Researcher: The surface this antibody Fv covers on its target, a YlxR family protein from Mesomycoplasma, spans two helices and the loops nearby. Numbering runs sequentially along each chain.

Target: MKNNKSYSRKCIFTGEILEIDKLLRFTKNKSNIVIFDKDKNLQGRGSYLKNDFEIVTKALDKKSFNRSFKMNISKENYEELRKEVILFYGKN

Starting design: VH: DVKLVESGGGLVKLGGSLKLSCAASGFTFDFALMSWVRQTPEKRLELVATINYDGSIKYHPDTMKGRFTISRDNAKNTLYLQMSSLKSEDTALYYCARLVPWSVEPRDYWGQGTTLTVSS VL: DVVMTQTPLSLPVSLGDPASISCRSSQSIVHSNLGTLLHWYLQKPGQSPKLLIYKVSNRASGVPDKFSGSGSGTDFTLKISRVEAEDQGVYFCSQSTIFPLTFGGGTKLEIK

Modelled complex:
Amino acid sequence: MKNNKSYSRKCIFTGEILEIDKLLRFTKNKSNIVIFDKDKNLQGRGSYLKNDFEIVTKALDKKSFNRSFKMNISKENYEELRKEVILFYGKN
Amino acid sequence: DVKLVESGGGLVKLGGSLKLSCAASGFTFDFALMSWVRQTPEKRLELVATINYDGSIKYHPDTMKGRFTISRDNAKNTLYLQMSSLKSEDTALYYCARLVPWSVEPRDYWGQGTTLTVSS
Amino acid sequence: DVVMTQTPLSLPVSLGDPASISCRSSQSIVHSNLGTLLHWYLQKPGQSPKLLIYKVSNRASGVPDKFSGSGSGTDFTLKISRVEAEDQGVYFCSQSTIFPLTFGGGTKLEIK
Repeated sequence: MKNNKSYSRKCIFTGEILEIDKLLRFTKNKSNIVIFDKDKNLQGRGSYLKNDFEIVTKALDKKSFNRSFKMNISKENYEELRKEVILFYGKN
Repeated sequence: DVKLVESGGGLVKLGGSLKLSCAASGFTFDFALMSWVRQTPEKRLELVATINYDGSIKYHPDTMKGRFTISRDNAKNTLYLQMSSLKSEDTALYYCARLVPWSVEPRDYWGQGTTLTVSS
Repeated sequence: DVVMTQTPLSLPVSLGDPASISCRSSQSIVHSNLGTLLHWYLQKPGQSPKLLIYKVSNRASGVPDKFSGSGSGTDFTLKISRVEAEDQGVYFCSQSTIFPLTFGGGTKLEIK
């Protein structure tokens, strides 16, 4: 079930503080793989990006999760996230 | 302040070719998704082409298939539209535009446009 | 492609009167995550289009509160509470939910 609680987080790319419904959530699993948490219901530490196709795609290309998760995230992980993001925005 | 300045329009014969340019300033161009939109003499707006920030994804409508090619040079902050096999229905005012399609807060900007007239 | 139909195409209005413009989409333009990506632009005489309203009802920066947007599903409306000479121009709706972006046919608003 969705969390109805309203809260704000910082977009790691723009620095904007936004309510959660204006953000996309990403989390890192136990295998150090970054997952696109589309429904905002996965456990773990979250990194957030403004829900904006330009901002999200540029943040992925600039490897922004390396800083926010404090590790080198693989090129293959970023490539998969990019595919998921494109599908997420283009699917209606 | 955002500026988009189109150039390269003019009078061209049927079947001819022309390349439009758009100089961009006042925003991070190499970050932006860019489009060409034309306005017909009847004032109708039509998307002509879209290109993502690094040029890896390009869109052109089927009616422009094989005739129009969008491109960009991020080092020069410049957007291009190569047009060929021009038809009378291509006569229009061509706008360079930053149109952000999927966003909680779109940041849309339009240039002043450059006119293409296709004559027989 | 999503067809956007605007009515009326021509809208003569007396100075100070309200105005209302309708836009209909050929299918739902609700994005499952972003909501309804229905936008309004104003193109003043001799100028390029400028964003007026985004996502149905949100005014762009610097847009006065006499402009309001509403609607849902496939039916949308732009309202101007008191028309002034500076409001003259062509109003366009557009949708960005379903690629490619498409525009309505435009509504020319003039002071009569």

How do they meet?

Modeller: Heavy CDR-H3 lies across target residues Lys50 to Glu54 and reaches Tyr89. Heavy CDR-H1 and CDR-H2 meet the helix bearing Lys58 and Asp61, while light CDR-L1 sits by target Asn51, Phe88 and Tyr89. All structures and binding effects here are computed, with none tested by experiment.

Researcher: True or false: the mutant combining heavy F31Y and V104L changes predicted binding very little.

Modeller: False; predicted binding improves, and this becomes the working design. In CDR-H1, Tyr31 keeps phenylalanine's contacts with target Phe13, Ile55 and Lys58, but not Glu54. In CDR-H3, Leu104 stays against target Lys22 and Asn51, giving up Lys50 and a backbone hydrogen bond to Asn51. These losses don't explain the gain, and neither substitution can be credited alone.

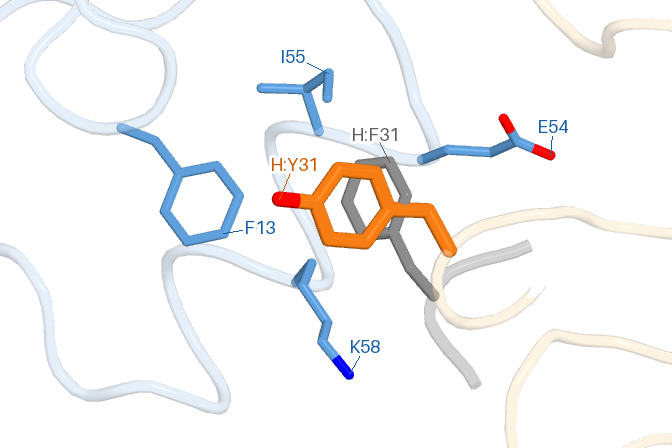
Heavy F31Y beside target Phe13, Glu54, Ile55 and Lys58, with the old side chain gray, the new one orange and target residues blue. Only one of the repeated predictions is pictured each time, with dashes for its possible hydrogen bonds; the text counts only contacts that most of the models share.

Researcher: How would you classify heavy L104I with light L34R: affinity-enhancing, affinity-reducing or neutral?

Modeller: Strongly affinity-reducing, by prediction. Heavy Leu104 rests against target Lys22 and Asn51, and light Leu34 against Tyr89, but the mutant has no reliable placement from which to read new contacts. A charged arginine may suit that aromatic neighbour less well than leucine, though isoleucine could share the blame.

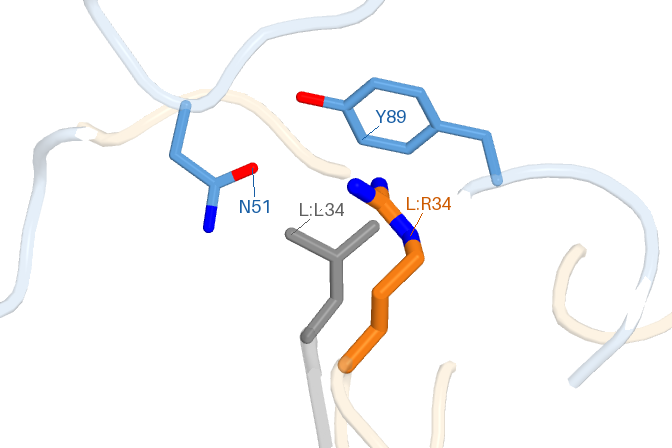
Light L34R, laid onto the earlier design's pose, with target Asn51 and Tyr89.

Researcher: Would heavy A32D tighten or loosen the grip?

Modeller: Loosen it, the prediction says. Both alanine and aspartate only graze target Glu54. Light Ile98 gains contact with target Asn92, but heavy Arg98 loses its salt bridge to Glu54, and heavy Ser103 its hydrogen bond to Asp52. An added negative charge probably unsettles the pairings around this acidic patch.

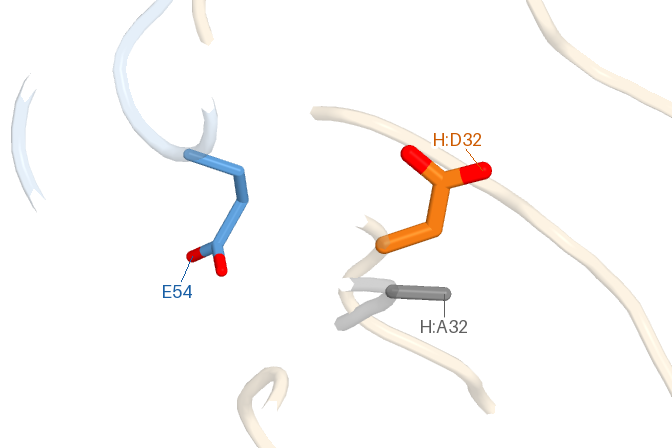
Heavy A32D near target Glu54.

Researcher: Is it true that heavy Y31L makes little difference?

Modeller: True, as modelled. Tyrosine touches target Phe13, Ile55 and Lys58, while leucine keeps only Lys58. The ring's wider reach seems dispensable. The working design keeps tyrosine.

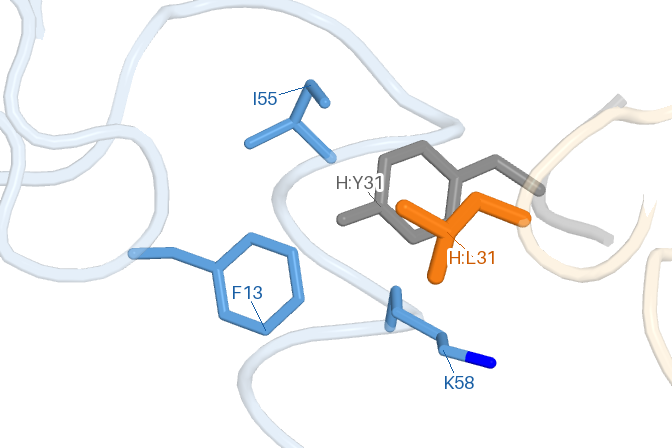
Heavy Y31L with target Phe13, Ile55 and Lys58.

Researcher: Which class does heavy S103T fall into?

Modeller: Affinity-enhancing in the prediction, so it joins the working design. Threonine preserves serine's hydrogen bond to target Asp52. Nearby, heavy Val100 gains contact with target Glu54, and heavy Arg107 forms a salt bridge to it. The extra methyl may steady CDR-H3 while leaving the hydroxyl available.

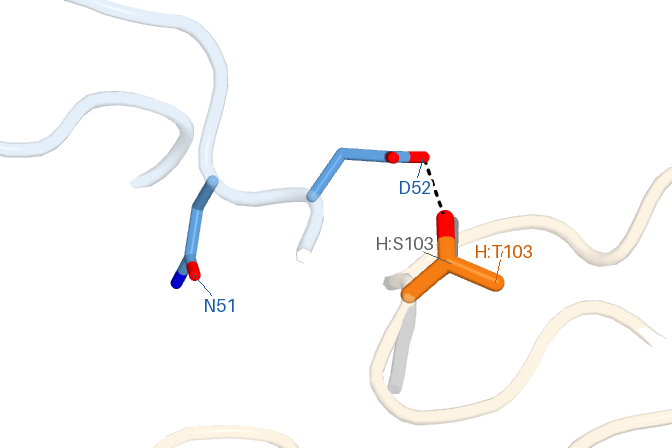
Heavy S103T beside target Asn51 and Asp52.

Researcher: Does heavy L104Q with light V30T tighten the hold or loosen it?

Modeller: It is expected to loosen it. Heavy Leu104 leans on target Lys22, whereas glutamine merely brushes Asn51. Light residue 30 hardly reaches target Asn92 either way. Losing nonpolar contact with the lysine's carbon chain is a plausible cause, but the pair leaves that unproven.

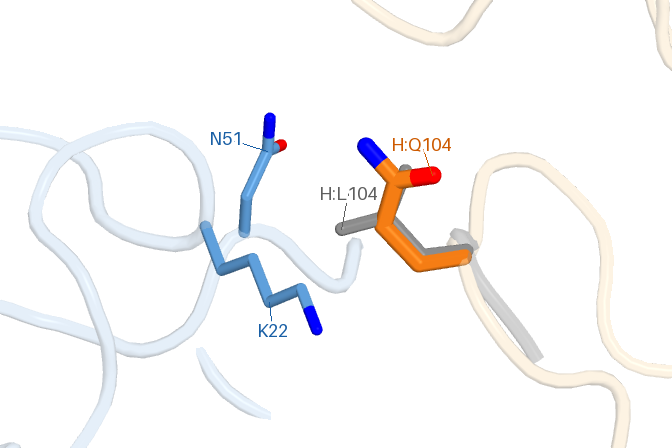
Heavy L104Q with target Lys22 and Asn51.

Researcher: True or false: heavy R98D leaves binding much as it is.

Modeller: False; predicted binding deteriorates sharply. Arginine's salt bridge to target Glu54 gives way to two negative charges close together. Heavy Arg107 also loses its bridge to target Asp52. Repulsion probably disturbs this whole part of CDR-H3.

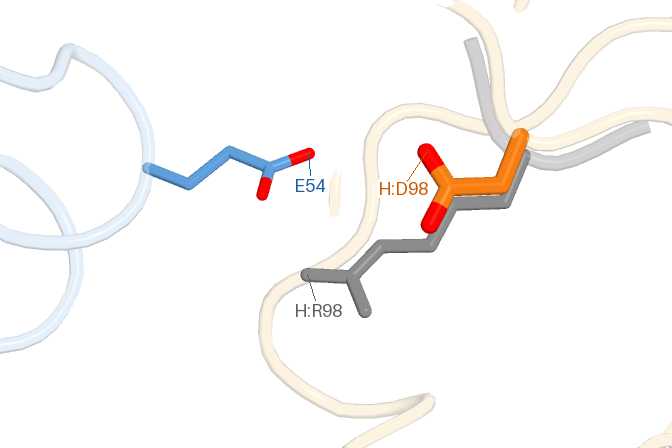
Heavy R98D beside target Glu54.

Researcher: How do you classify light V30T with light N33I?

Modeller: As markedly affinity-reducing in the model. Residue 30 still only skims target Asn92. Ile33 keeps asparagine's contact with target Phe88, but its nonpolar side chain cannot make the hydrogen bond to Asn51. That bond is the likelier cause, although V30T appears in both this mutant and the weaker L104Q pair, and never alone.

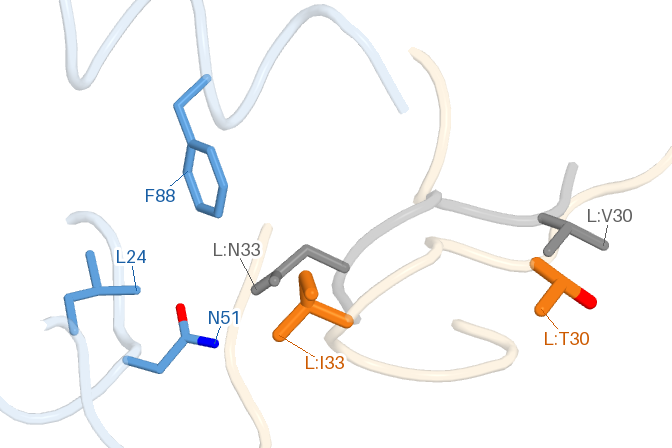
Light N33I and V30T with target Leu24, Asn51 and Phe88.

Researcher: Would light L34M tighten or loosen the grip?

Modeller: Neither, the prediction suggests. Methionine keeps leucine's contact with target Tyr89 and also reaches Asn51. Another nonpolar chain of similar size seems to do the same job, and leucine stays.

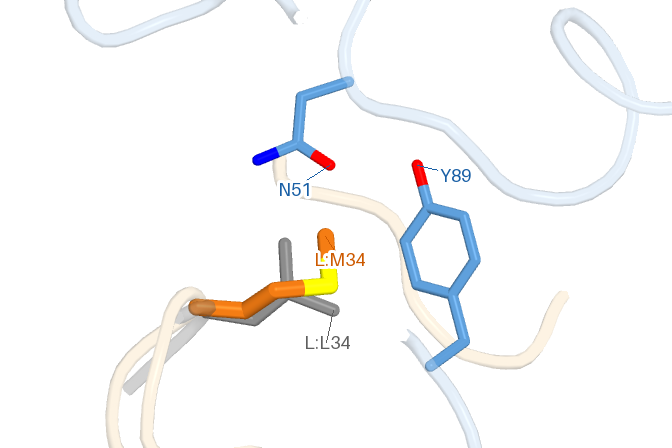
Light L34M with target Asn51 and Tyr89.

Researcher: Is it fair to say heavy Y53H changes little?

Modeller: Yes, predicted binding is about level. In CDR-H2, tyrosine lies against target Asp61. Histidine touches Thr57, Lys58 and Asp61 and hydrogen-bonds to the last, yet these additions bring no evident benefit. It isn't carried forward.

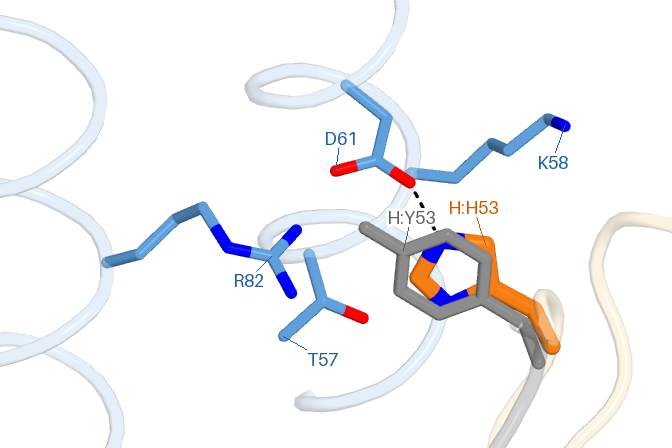
Heavy Y53H with target Thr57, Lys58, Asp61 and Arg82.

Researcher: Is the heavy reversion L104V enhancing, reducing or neutral?

Modeller: Neutral, as computed. Valine keeps leucine's contact with target Lys22 and recovers Lys50, Asn51 and the backbone hydrogen bond to Asn51. Heavy Thr103 also settles against target Asp52. Leucine stays, but either nonpolar residue seems to serve, which hints that the first mutant's gain may owe more to F31Y.

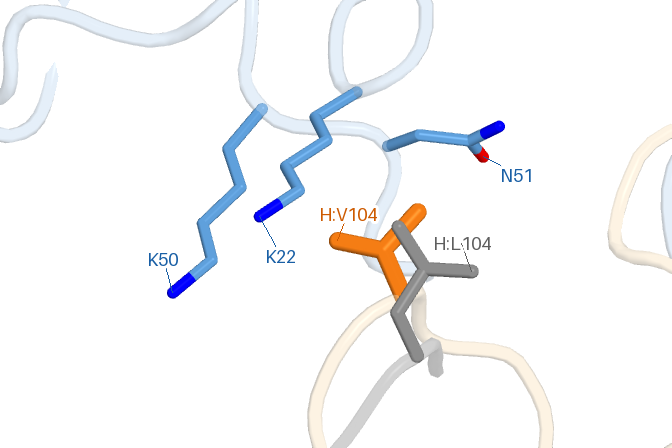
Heavy L104V with target Lys22, Lys50 and Asn51.

Researcher: Is the grip tighter or looser with heavy Y53S?

Modeller: Likely neither, by prediction. Tyrosine's contact with target Asp61 dwindles to serine's faint touch on Lys58 and Asp61. Since histidine and serine both match tyrosine, this position probably contributes little. Tyrosine remains.

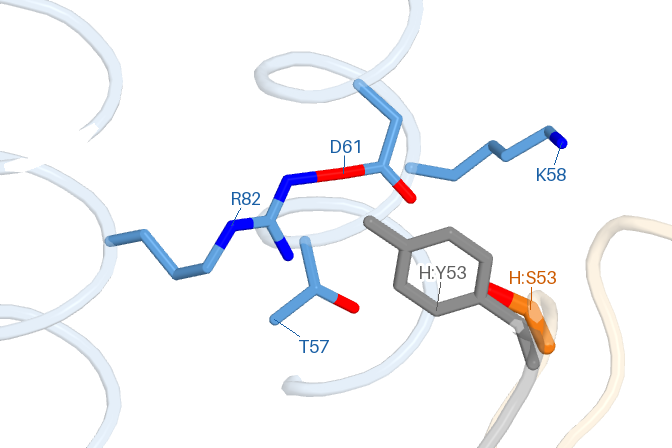
Heavy Y53S with target Thr57, Lys58, Asp61 and Arg82.

Researcher: True or false: heavy R98N has little effect.

Modeller: True in the model, and arginine is retained. Asparagine replaces the salt bridge to target Glu54 with a hydrogen bond, and heavy Thr103 gains contact with Asp52. A neutral donor seems sufficient, suggesting that aspartate's cost comes mainly from its negative charge.

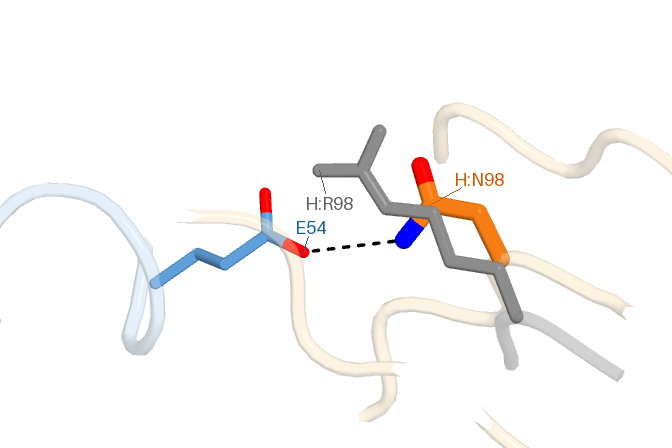
Heavy R98N beside target Glu54.

Researcher: Where would you class heavy W102L?

Modeller: As strongly affinity-reducing, computationally. This CDR-H3 tryptophan spans target Phe53, Tyr89 and Gly90, with a backbone hydrogen bond to Phe53. Leucine keeps all but Gly90. Heavy Thr103 and Leu104 gain contacts, but heavy Val100 leaves target Glu54 and heavy Arg107 loses its bridge to Asp52. Leucine may be too small to hold the loop between the two helices.

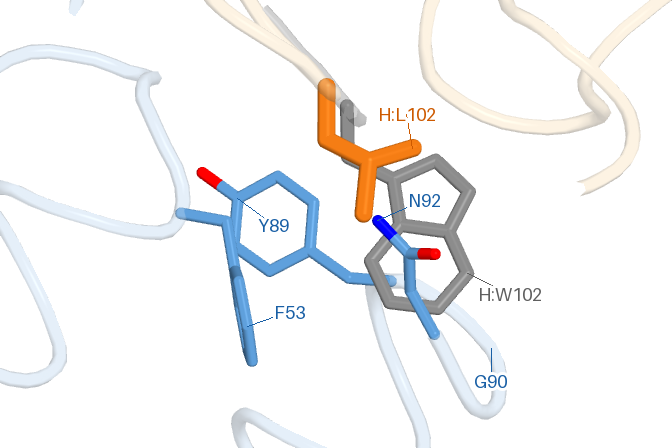
Heavy W102L with target Phe53, Tyr89, Gly90 and Asn92.

Researcher: Would heavy W102F with light H31N tighten or loosen things?

Modeller: Loosen them greatly, the model predicts. Phenylalanine also holds target Phe53 and Tyr89 but misses Gly90, and heavy Val100 again leaves Glu54. Light His31 hydrogen-bonds to the backbone of target Tyr89 and touches Asn92; asparagine bonds to the backbone of Lys91 instead. Either substitution could contribute.

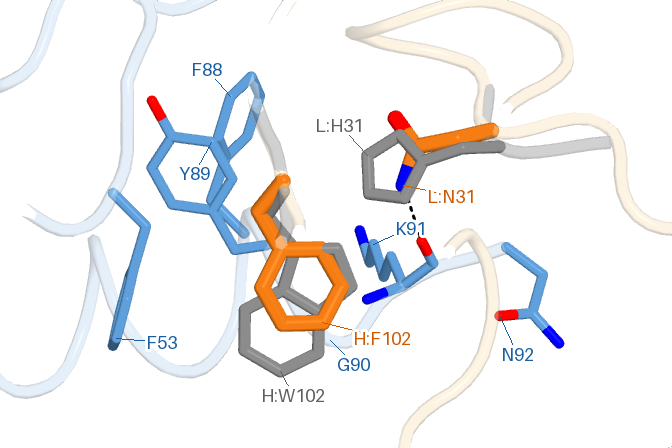
Heavy W102F and light H31N with target Phe53, Phe88, Tyr89, Gly90, Lys91 and Asn92.

Researcher: True or false: heavy W102Y hardly alters binding.

Modeller: False; predicted binding falls steeply. Tyrosine retains the backbone bond and contacts with target Phe53 and Tyr89, but loses Gly90, while light Asn33 loses its hydrogen bond to target Asn51. Every replacement here misses Gly90, so the breadth of tryptophan's double ring seems to matter beyond simply being aromatic.

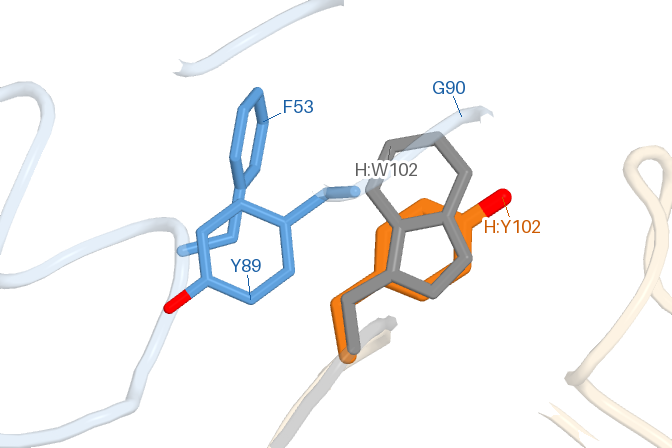
Heavy W102Y with target Phe53, Tyr89 and Gly90.

Researcher: What class does heavy Y31Q with heavy P101W belong to?

Modeller: Affinity-reducing, by a large predicted margin. Tyr31 rests on target Lys58, whereas glutamine only grazes it and its neighbours. Pro101 lightly touches target Phe53, and tryptophan finds no lasting contact. Heavy Val100 leaves target Glu54, and heavy Glu105 bridges to Lys50 but nears the like-charged Glu16. Replacing rigid proline may reshape CDR-H3, though the substitutions can't be separated.

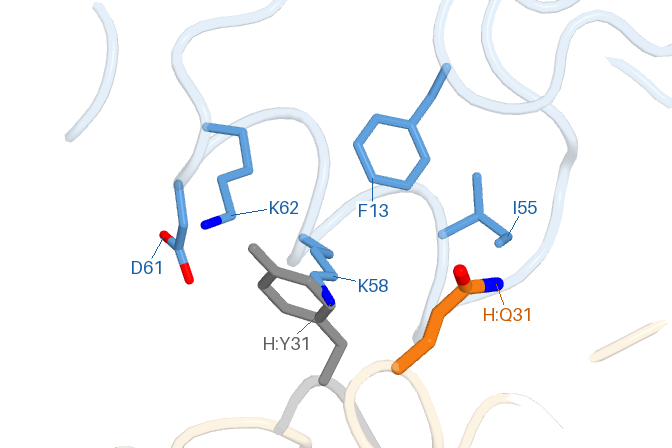
Heavy Y31Q with target Phe13, Ile55, Lys58, Asp61 and Lys62.

Researcher: Does heavy L104R tighten or loosen the grip?

Modeller: The modelled grip loosens. Arginine trades leucine's contact with target Lys22 for a hydrogen bond to the backbone of Asp21, and heavy Tyr53 gains contact with target Thr57. As with glutamine, a polar side chain seems a poor exchange for nonpolar contact with the lysine.

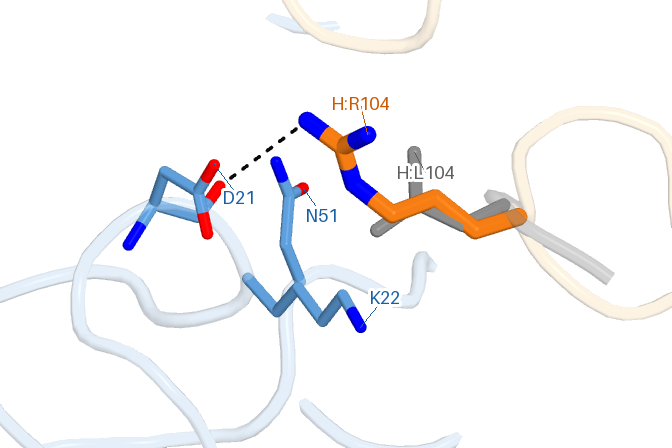
Heavy L104R with target Asp21, Lys22 and Asn51.

Researcher: Which design comes out best overall?

Modeller: The one carrying heavy F31Y, S103T and V104L. It is predicted to bind better than the start, with moderate confidence in its interface.

Final design: VH: DVKLVESGGGLVKLGGSLKLSCAASGFTFDYALMSWVRQTPEKRLELVATINYDGSIKYHPDTMKGRFTISRDNAKNTLYLQMSSLKSEDTALYYCARLVPWTLEPRDYWGQGTTLTVSS VL: DVVMTQTPLSLPVSLGDPASISCRSSQSIVHSNLGTLLHWYLQKPGQSPKLLIYKVSNRASGVPDKFSGSGSGTDFTLKISRVEAEDQGVYFCSQSTIFPLTFGGGTKLEIK

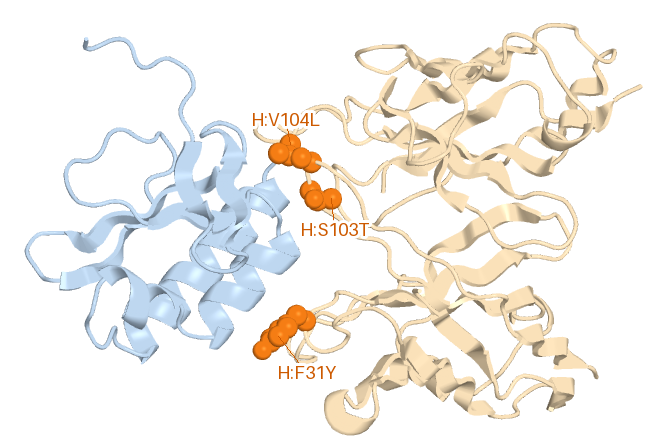
The whole final complex, with the target pale blue, the binder pale orange and side chains that differ from the start as orange spheres.

Researcher: What does this target want from a binder?

Modeller: The predictions favor a CDR-H3 anchored by heavy Trp102 across target Phe53, Tyr89 and Gly90. Around target Asp52 and Glu54, they favor positive or hydrogen-bonding partners: threonine at heavy 103, arginine or asparagine at heavy 98, and the salt bridges of heavy Arg107. Leucine or valine suits heavy 104 beside target Lys22, and leucine or methionine suits light 34 beside Tyr89. Heavy 31 accepts tyrosine or leucine against target Lys58, and heavy 53 is permissive.

Light His31, light Asn33 and heavy Pro101 look worth keeping, though that evidence comes from paired substitutions. The predictions weigh against acidic residues near target Glu54, smaller side chains at heavy 102, and long polar ones at heavy 104.